Scientist: What is the target, and where does the binder sit?

Colleague: It is a DUF3024 domain-containing protein from Pseudonocardia thermophila. The binder is a nanobody, modelled against a site made of strands, loops and neighbouring helices. Every structure and effect here is a prediction, with no binding measurements behind it.

Scientist: These are the sequences, each numbered sequentially, without an antibody numbering scheme.

Target: MSMVLAEEVRRRVAQWCAAQVSGVERRHRQVGYTVRGEVVTIADRRAPRYPELSTSWTSEPLVQLRLEDPAAGRWVAYRPGAEEGTWEPAGRSGEDPVALLDDVLAATR

Starting nanobody: QVQLVESGGGLVQAEGSLRLSCLVSGDLFNFFEAGWYRQAPGKQREFVARIMAFDLIVYADSVRGRFTISKDNSKKTLYLQMGSLQPEDTAVYYCRLKAFDDYWGQGTQVTVSS

Predicted complex (target, then binder):
């Protein structure tokens, strides 16, 4: 993935994540992301319930997008597996990673 | 304090159906996921189903297509609709609420006879 494409994908994913949570709700909850090479991971983040016992937000991975055909620009979506920390194909793919996020999350409803 | 109470278990014939409920009581809190696990005699507790953020649902392969997990936030209740039950589904079923800590119910027995 070219440096320009990677930066654009990161920006669009960041905007998508920010749009998932309202301003007031943001005190307790965020939708976060990481980009590691050609893998984008979306996570549900929650503020600690007991801040005197823990100051760190928790993070639960929800969706992973992998650029599996860089020449075609094709991303493949993954959902959490039964075993914690595992991923299974979500049965969705596409050229636009943000549109793919909407597609995968709507399909799980 | 968070308390989880399962109900709806019982004896059912093979190919039958049951609906389990898990009532969550106590103070308000956030949680990442709510789910069901089961334990048959002499076996380890195994995952059945869970609901995560965005209502993302995950099933164990052994129950996919036969069981349906759902929740009603206004009633603070988690459900497991079990269909096409087989004798190997016989187990104690536990609901689990995952937040910063894990909360488990006491379990409800499901027995499927041939």
């Amino acid at each position: 993935m070219s440096m320009v494409l990677a930066e654009e994908v990161r920006r669009r994913v960041a905007q998508w994540c920010a749009a998932q949570v309202s301003g007031v709700e943001r005190r307790h909850r965020q939708v976060g992301y990481t980009v590691r090479g050609e893998v984008v991971t979306i996570a549900d983040r929650r503020a600690p319930r007991y801040p005197e016992l823990s100051t760190s937000w928790t993070s639960e991975p929800l969706v992973q997008l992998r650029l599996e055909d860089p020449a075609a620009g094709r991303w493949v979506a993954y959902r959490p597996g039964a075993e914690e920390g595992t991923w299974e194909p979500a049965g969705r793919s596409g050229e636009d990673p943000v549109a793919l996020l909407d597609d995968v999350l709507a399909a799980t409803r | 304090q968070v308390q989880l109470v399962e109900s709806g278990g019982g004896l059912v014939q093979a190919e039958g159906s049951l609906r389990l409920s898990c009532l969550v009581s106590g103070d308000l809190f956030n949680f990442f996921e709510a789910g069901w696990y089961r334990q048959a005699p002499g076996k380890q507790r195994e995952f059945v189903a869970r609901i995560m953020a965005f209502d993302l649902i995950v099933y164990a392969d052994s129950v996919r297509g036969r069981f349906t997990i759902s929740k009603d936030n206004s009633k603070k209740t988690l459900y497991l609709q079990m269909g096409s039950l087989q004798p190997e589904d016989t187990a104690v079923y536990y609901c689990r609420l995952k937040a910063f800590d894990d909360y488990w119910g006491q379990g409800t027995q499901v027995t499927v006879s041939s």

Each mutant is compared with the template, the best design so far. What does D27Y+A53K+D55Y+I57D do?

Colleague: It is predicted to be strongly deleterious, with no reliable bound arrangement. In the template, A53 in CDR2 nestles against target D44 and L62. Binder D27 and D55 only graze the target, and I57 has no consistent contact. A long lysine may crowd the alanine's space, but these substitutions cannot be separated here.

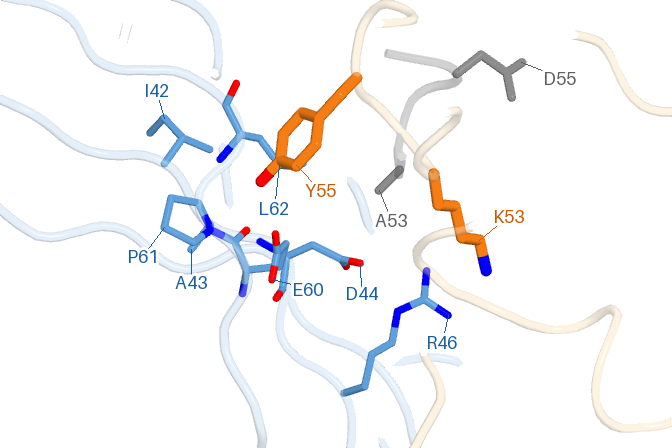
D55Y and A53K overlaid on the template's pose near target D44, R46 and L62, with old side chains gray, new ones orange and target residues blue. Here and below, any dashes link polar atoms that lie close in one sampled model; the text follows the consensus of the predictions, so the two can differ.

Scientist: What about D55G?

Colleague: It comes out behind in the prediction. Aspartate and glycine both just brush target T108, while the binder's neighbouring L56 trades target P80 for L105. Glycine may loosen this CDR2 turn, though the direct contacts explain little.

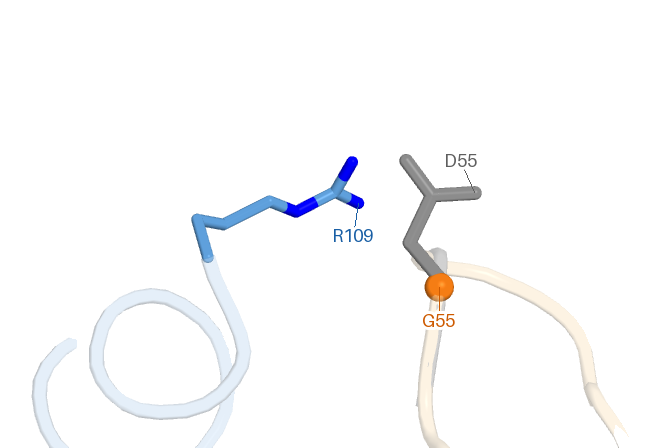
D55G with target R109.

Scientist: And F100G, in CDR3?

Colleague: That is predicted to be neutral. The phenylalanine rests against target A47, P48, R49 and T58, whereas glycine only skims T58. Despite its extensive contact, the ring apparently contributes little overall.

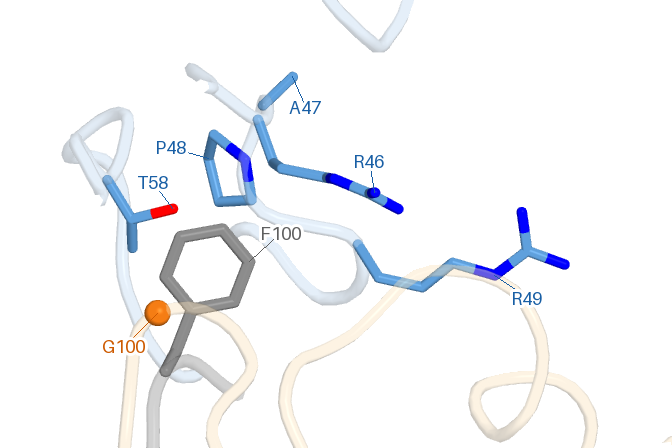
F100G beside target A47, P48, R49 and T58.

Scientist: How does D27L+F54Y+D55E+V58P fare?

Colleague: It is expected to be a much weaker binder, and no dependable pose emerges. The template's F54, in CDR2, occupies a largely hydrophobic pocket formed by target Q20, V31, L62 and L105, while the other substituted residues make only glancing contact. A hydroxyl might suit that pocket poorly, or proline might distort the backbone.

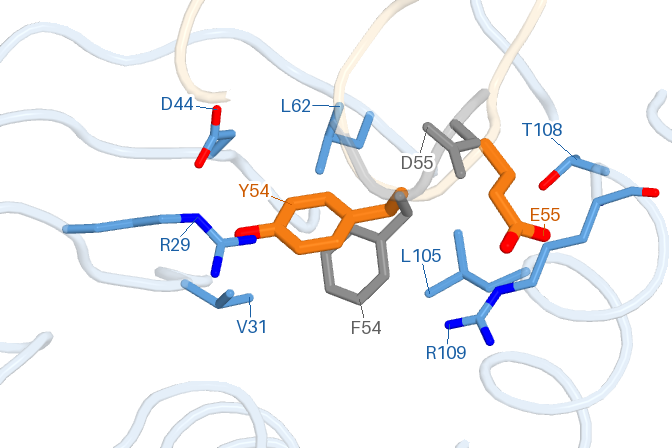
F54Y and D55E overlaid on the template's pose near target V31, L62, L105 and T108.

Scientist: What happens with N30Y+F54K+V58S+F100W?

Colleague: This mutant falls far behind in the prediction and cannot be placed with confidence. Binder N30 and V58 have only light contacts to lose, and F100 lies along the target loop around P48. Putting a charge in F54's greasy pocket is a plausible cause, though it is not isolated.

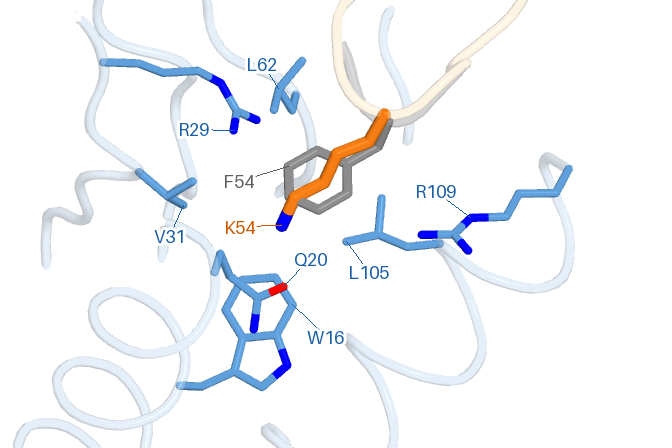
F54K overlaid on the template's pose among target Q20, V31, L62 and L105.

Scientist: And F54Y by itself?

Colleague: It is predicted to be severely deleterious. The phenylalanine's fit against target V31, L62 and L105 gives way to an uncertain pose. Tyrosine adds only a hydroxyl, so the pocket probably lacks room for it or a partner to replace the water it sheds. This substitution could account for the earlier result with D27L+F54Y+D55E+V58P.

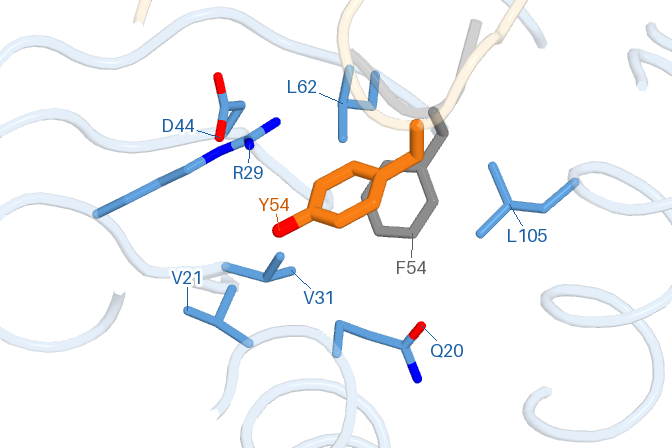
F54Y among target Q20, V21, V31, L62 and L105.

Scientist: What does A53K do alone?

Colleague: The expectation is a far weaker binder, without a convincing pose. Alanine's methyl group sits against target D44 and L62. Lysine might seem a good partner for that aspartate, but the space is probably too tight, and target R29 and R46 put positive charge nearby.

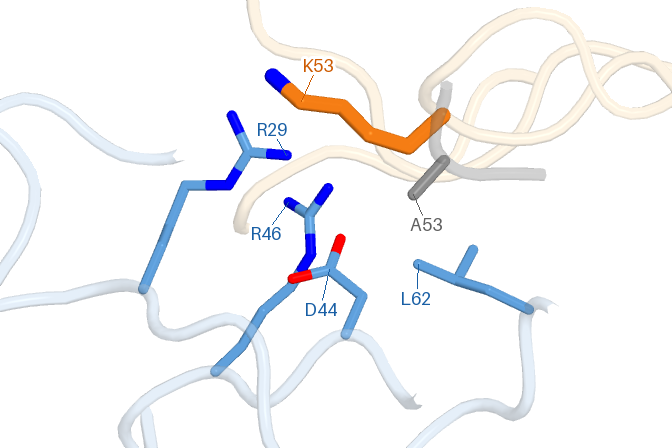
A53K near target R29, D44, R46 and L62.

Scientist: How about F54N?

Colleague: It comes out far behind in the prediction, with its placement unresolved. Asparagine is smaller than phenylalanine, so crowding is an unlikely cause. More likely, a short polar amide cannot replace the ring's hydrophobic contact with target V31, L62 and L105.

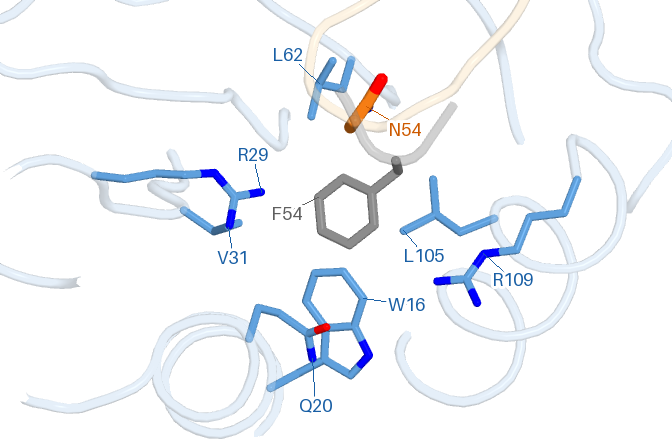
F54N overlaid on the template's pose among target Q20, V31, L62 and L105.

Scientist: What is the effect of E33S, in CDR1?

Colleague: It is predicted to be beneficial, and this mutant becomes the template. Binder E33 lies close to target E60, negative charge against negative charge. Serine makes no lasting contact, so the gain probably comes from removing repulsion. Elsewhere, binder F32 now reaches target S59, and binder I57 forms a backbone hydrogen bond with target R79.

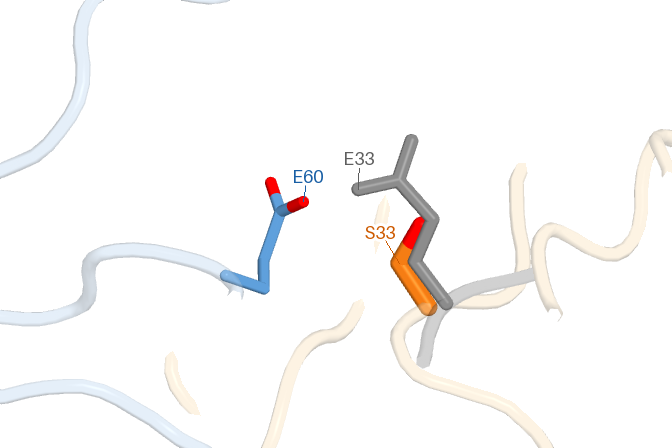
E33S with target E60.

Scientist: With S33 in place, what does F54L do?

Colleague: It is predicted to be neutral, so the template keeps phenylalanine. Leucine retains target Q20, V31, L62 and L105, gives up W16, which the ring touches in this template, and adds a backbone hydrogen bond to R109. Binder D101 also gains a salt bridge with target R49, while binder F32 loses target S59. The pocket seems to need a suitably sized nonpolar group, which need not be aromatic.

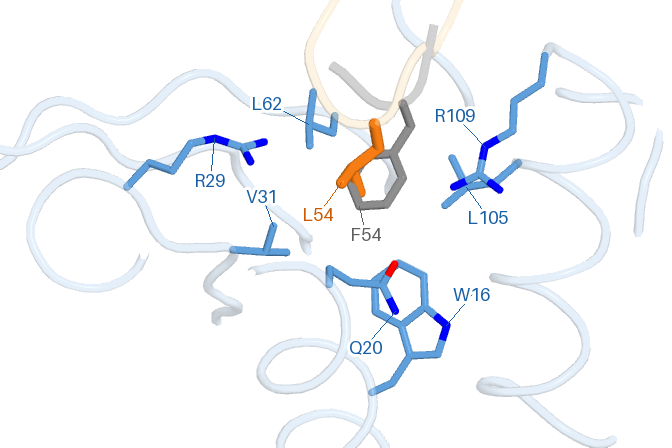
F54L among target W16, Q20, V31, L62, L105 and R109.

Scientist: And I57G, in CDR2?

Colleague: A weaker binder is expected. The backbone hydrogen bond to target R79 disappears. In CDR1, F31 loses its backbone bond to target R46, and F32 leaves target D44 and R46. Near target E88, binder R64 gains a salt bridge but binder D61 meets a like charge. Glycine can still make backbone bonds, so its flexibility may be letting the nanobody shift.

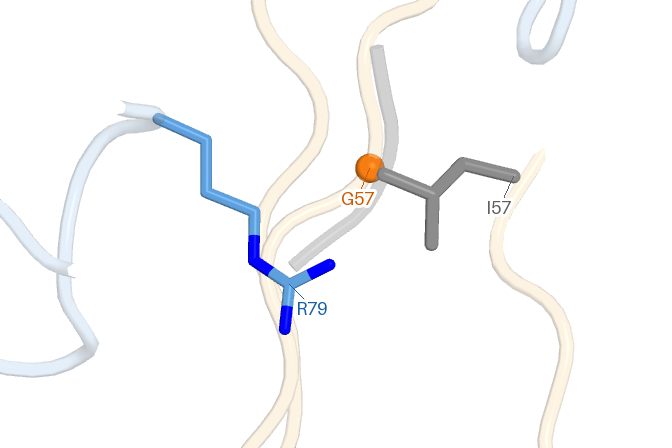
I57G with target R79.

Scientist: What about L56I, next door?

Colleague: It comes out level in the prediction and is not adopted. Both side chains lie against target L62 and P80, with isoleucine exchanging T108 for L105. Binder F32's contact with target S59 and binder I57's bond to target R79 drop out. Either branched hydrocarbon appears to suit this nonpolar patch.

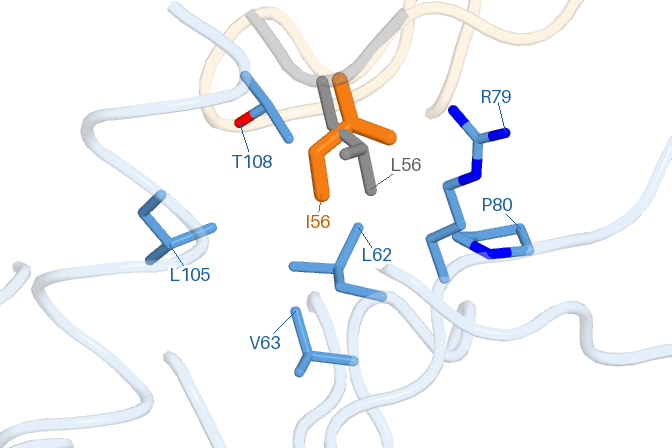
L56I near target L62, P80, L105 and T108.

Scientist: How does F31A fare, in CDR1?

Colleague: The prediction is essentially unchanged, and so is the template. This position hydrogen-bonds to target R46 through its backbone, which alanine does too. The ring therefore looks dispensable at the interface.

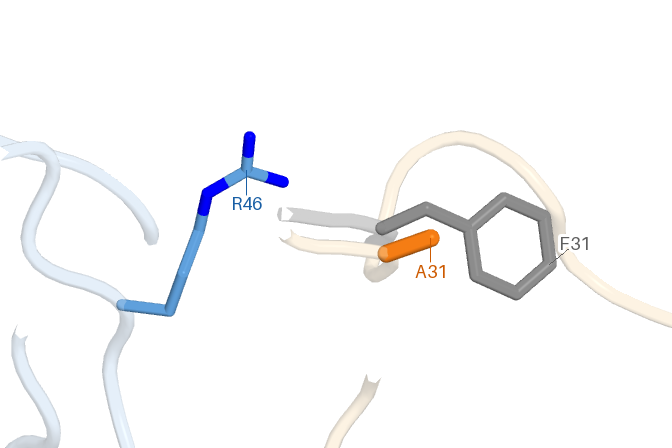
F31A with target R46.

Scientist: And F100Y?

Colleague: It is predicted to be neutral and is not carried forward. Tyrosine keeps the ring's contacts with target A47, P48 and R49, loses T58, and adds a hydrogen bond to the A47 backbone. That bond may merely replace one with water.

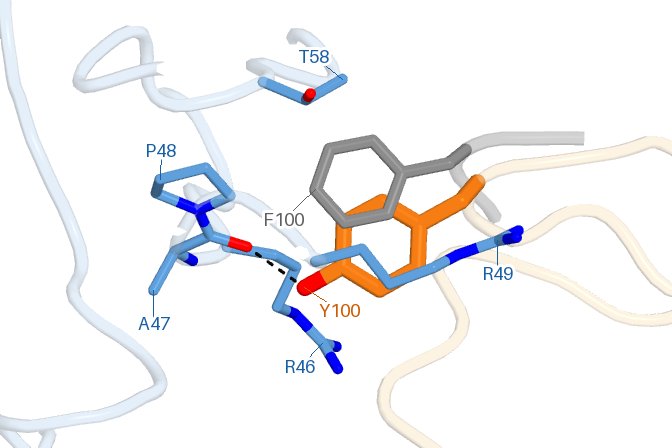
F100Y beside target A47, P48, R49 and T58.

Scientist: What does F32K+F54H+L56D+V58A do?

Colleague: It is predicted to be highly deleterious, leaving no trustworthy pose. In the template, F32 lies across target D44, R46 and T58 through E60, F54 fills its pocket, and L56 and V58 meet target P80. Replacing so much hydrophobic surface with polar or charged groups probably undermines the interface, but no single substitution can be blamed.

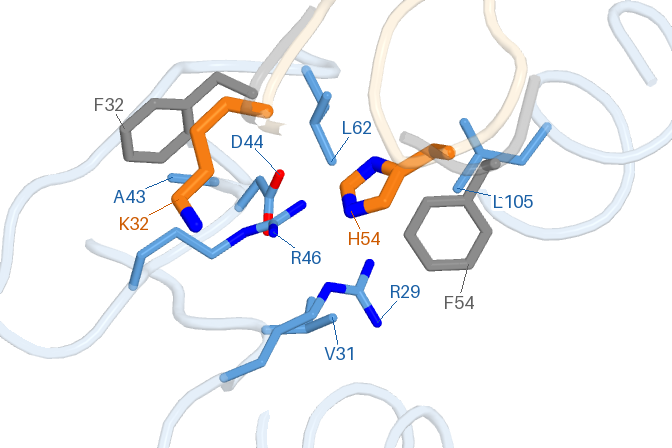
F32K and F54H overlaid on the template's pose near target V31, D44, R46 and L62.

Scientist: What about L56I+I57T+F100H+D102I?

Colleague: This mutant comes out ahead in the prediction and becomes the template. Binder I56 again swaps target T108 for L105, and T57 preserves the backbone bond to target R79. H100 gives up target T58 but stays against P48 and R49, hydrogen-bonding to the backbone of A47 and R49. Position 102, in CDR3, has no persistent contact before or after. The histidine's bonds may help, but only L56I appears alone, where it is neutral, so the credit belongs to the combination.

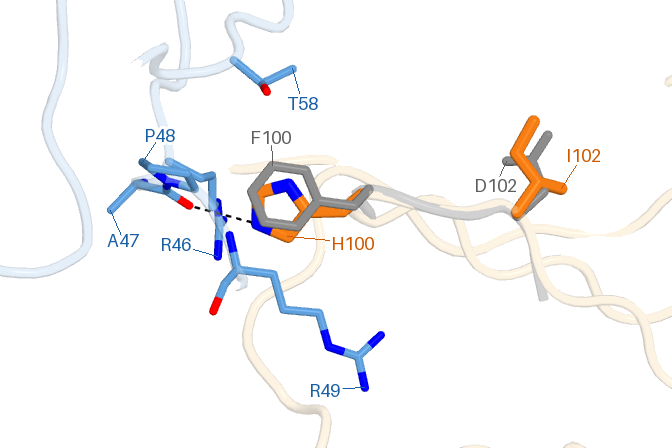
F100H and D102I with target A47, P48, R49 and T58.

Scientist: And F32G+R50Y+A53N+F54W?

Colleague: It is expected to bind far more weakly, and its position on the target is uncertain. Glycine removes the F32 ring from target D44, R46, T58 and E60. Tyrosine replaces R50, the CDR2 residue that hydrogen-bonds to the backbone of target G81 and A82. Asparagine and tryptophan add bulk at the apparently snug positions 53 and 54. Any of these could contribute.

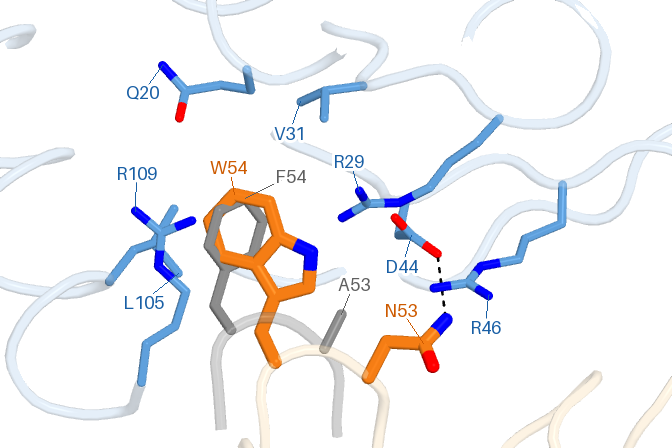
F54W and A53N overlaid on the template's pose near target Q20, V31, D44 and L105.

Scientist: Which design is best overall?

Colleague: The one carrying E33S+L56I+I57T+F100H+D102I. It comes out far ahead of the start in the prediction, with a confidently modelled interface.

Final nanobody: QVQLVESGGGLVQAEGSLRLSCLVSGDLFNFFSAGWYRQAPGKQREFVARIMAFDITVYADSVRGRFTISKDNSKKTLYLQMGSLQPEDTAVYYCRLKAHDIYWGQGTQVTVSS

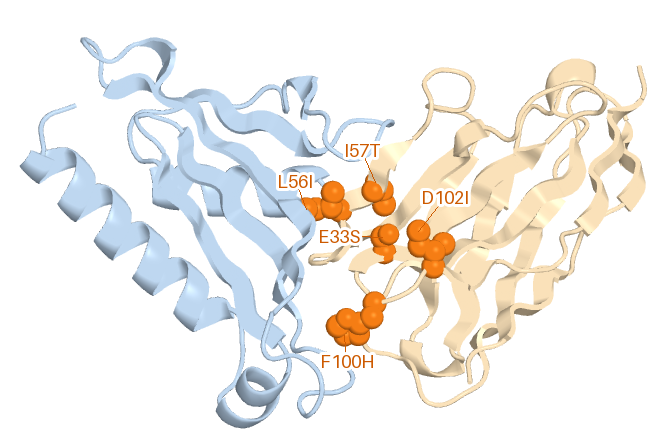
The final complex, with the target pale blue, the binder pale orange and side chains that differ from the start as orange spheres.

Scientist: So what does this target want from a binder?

Colleague: The predictions favor a hydrophobic CDR2 centred on target L62. That means phenylalanine or leucine at binder position 54, a small residue such as alanine at 53, and leucine or isoleucine at 56. Isoleucine or threonine at 57 supports the backbone bond to target R79, and neutral serine is preferred to glutamate at 33, beside target E60.

Around that core, the best model has binder F32 against target D44, R46, T58 and E60, binder M52 against target L62 and P80, and binder R50 bonded to the target's G81–A82 backbone. In CDR3, K98 pairs with target E60 and E84, R96 with E84, and D101 with R49. None of these binder residues is varied alone, so their individual worth is less certain. Position 31 tolerates alanine, and 100 tolerates glycine or tyrosine, with histidine in the best design.

The predictions argue against polar or charged side chains at binder position 54, lysine at 53, glycine at 55 or 57, and a negative charge facing target E60.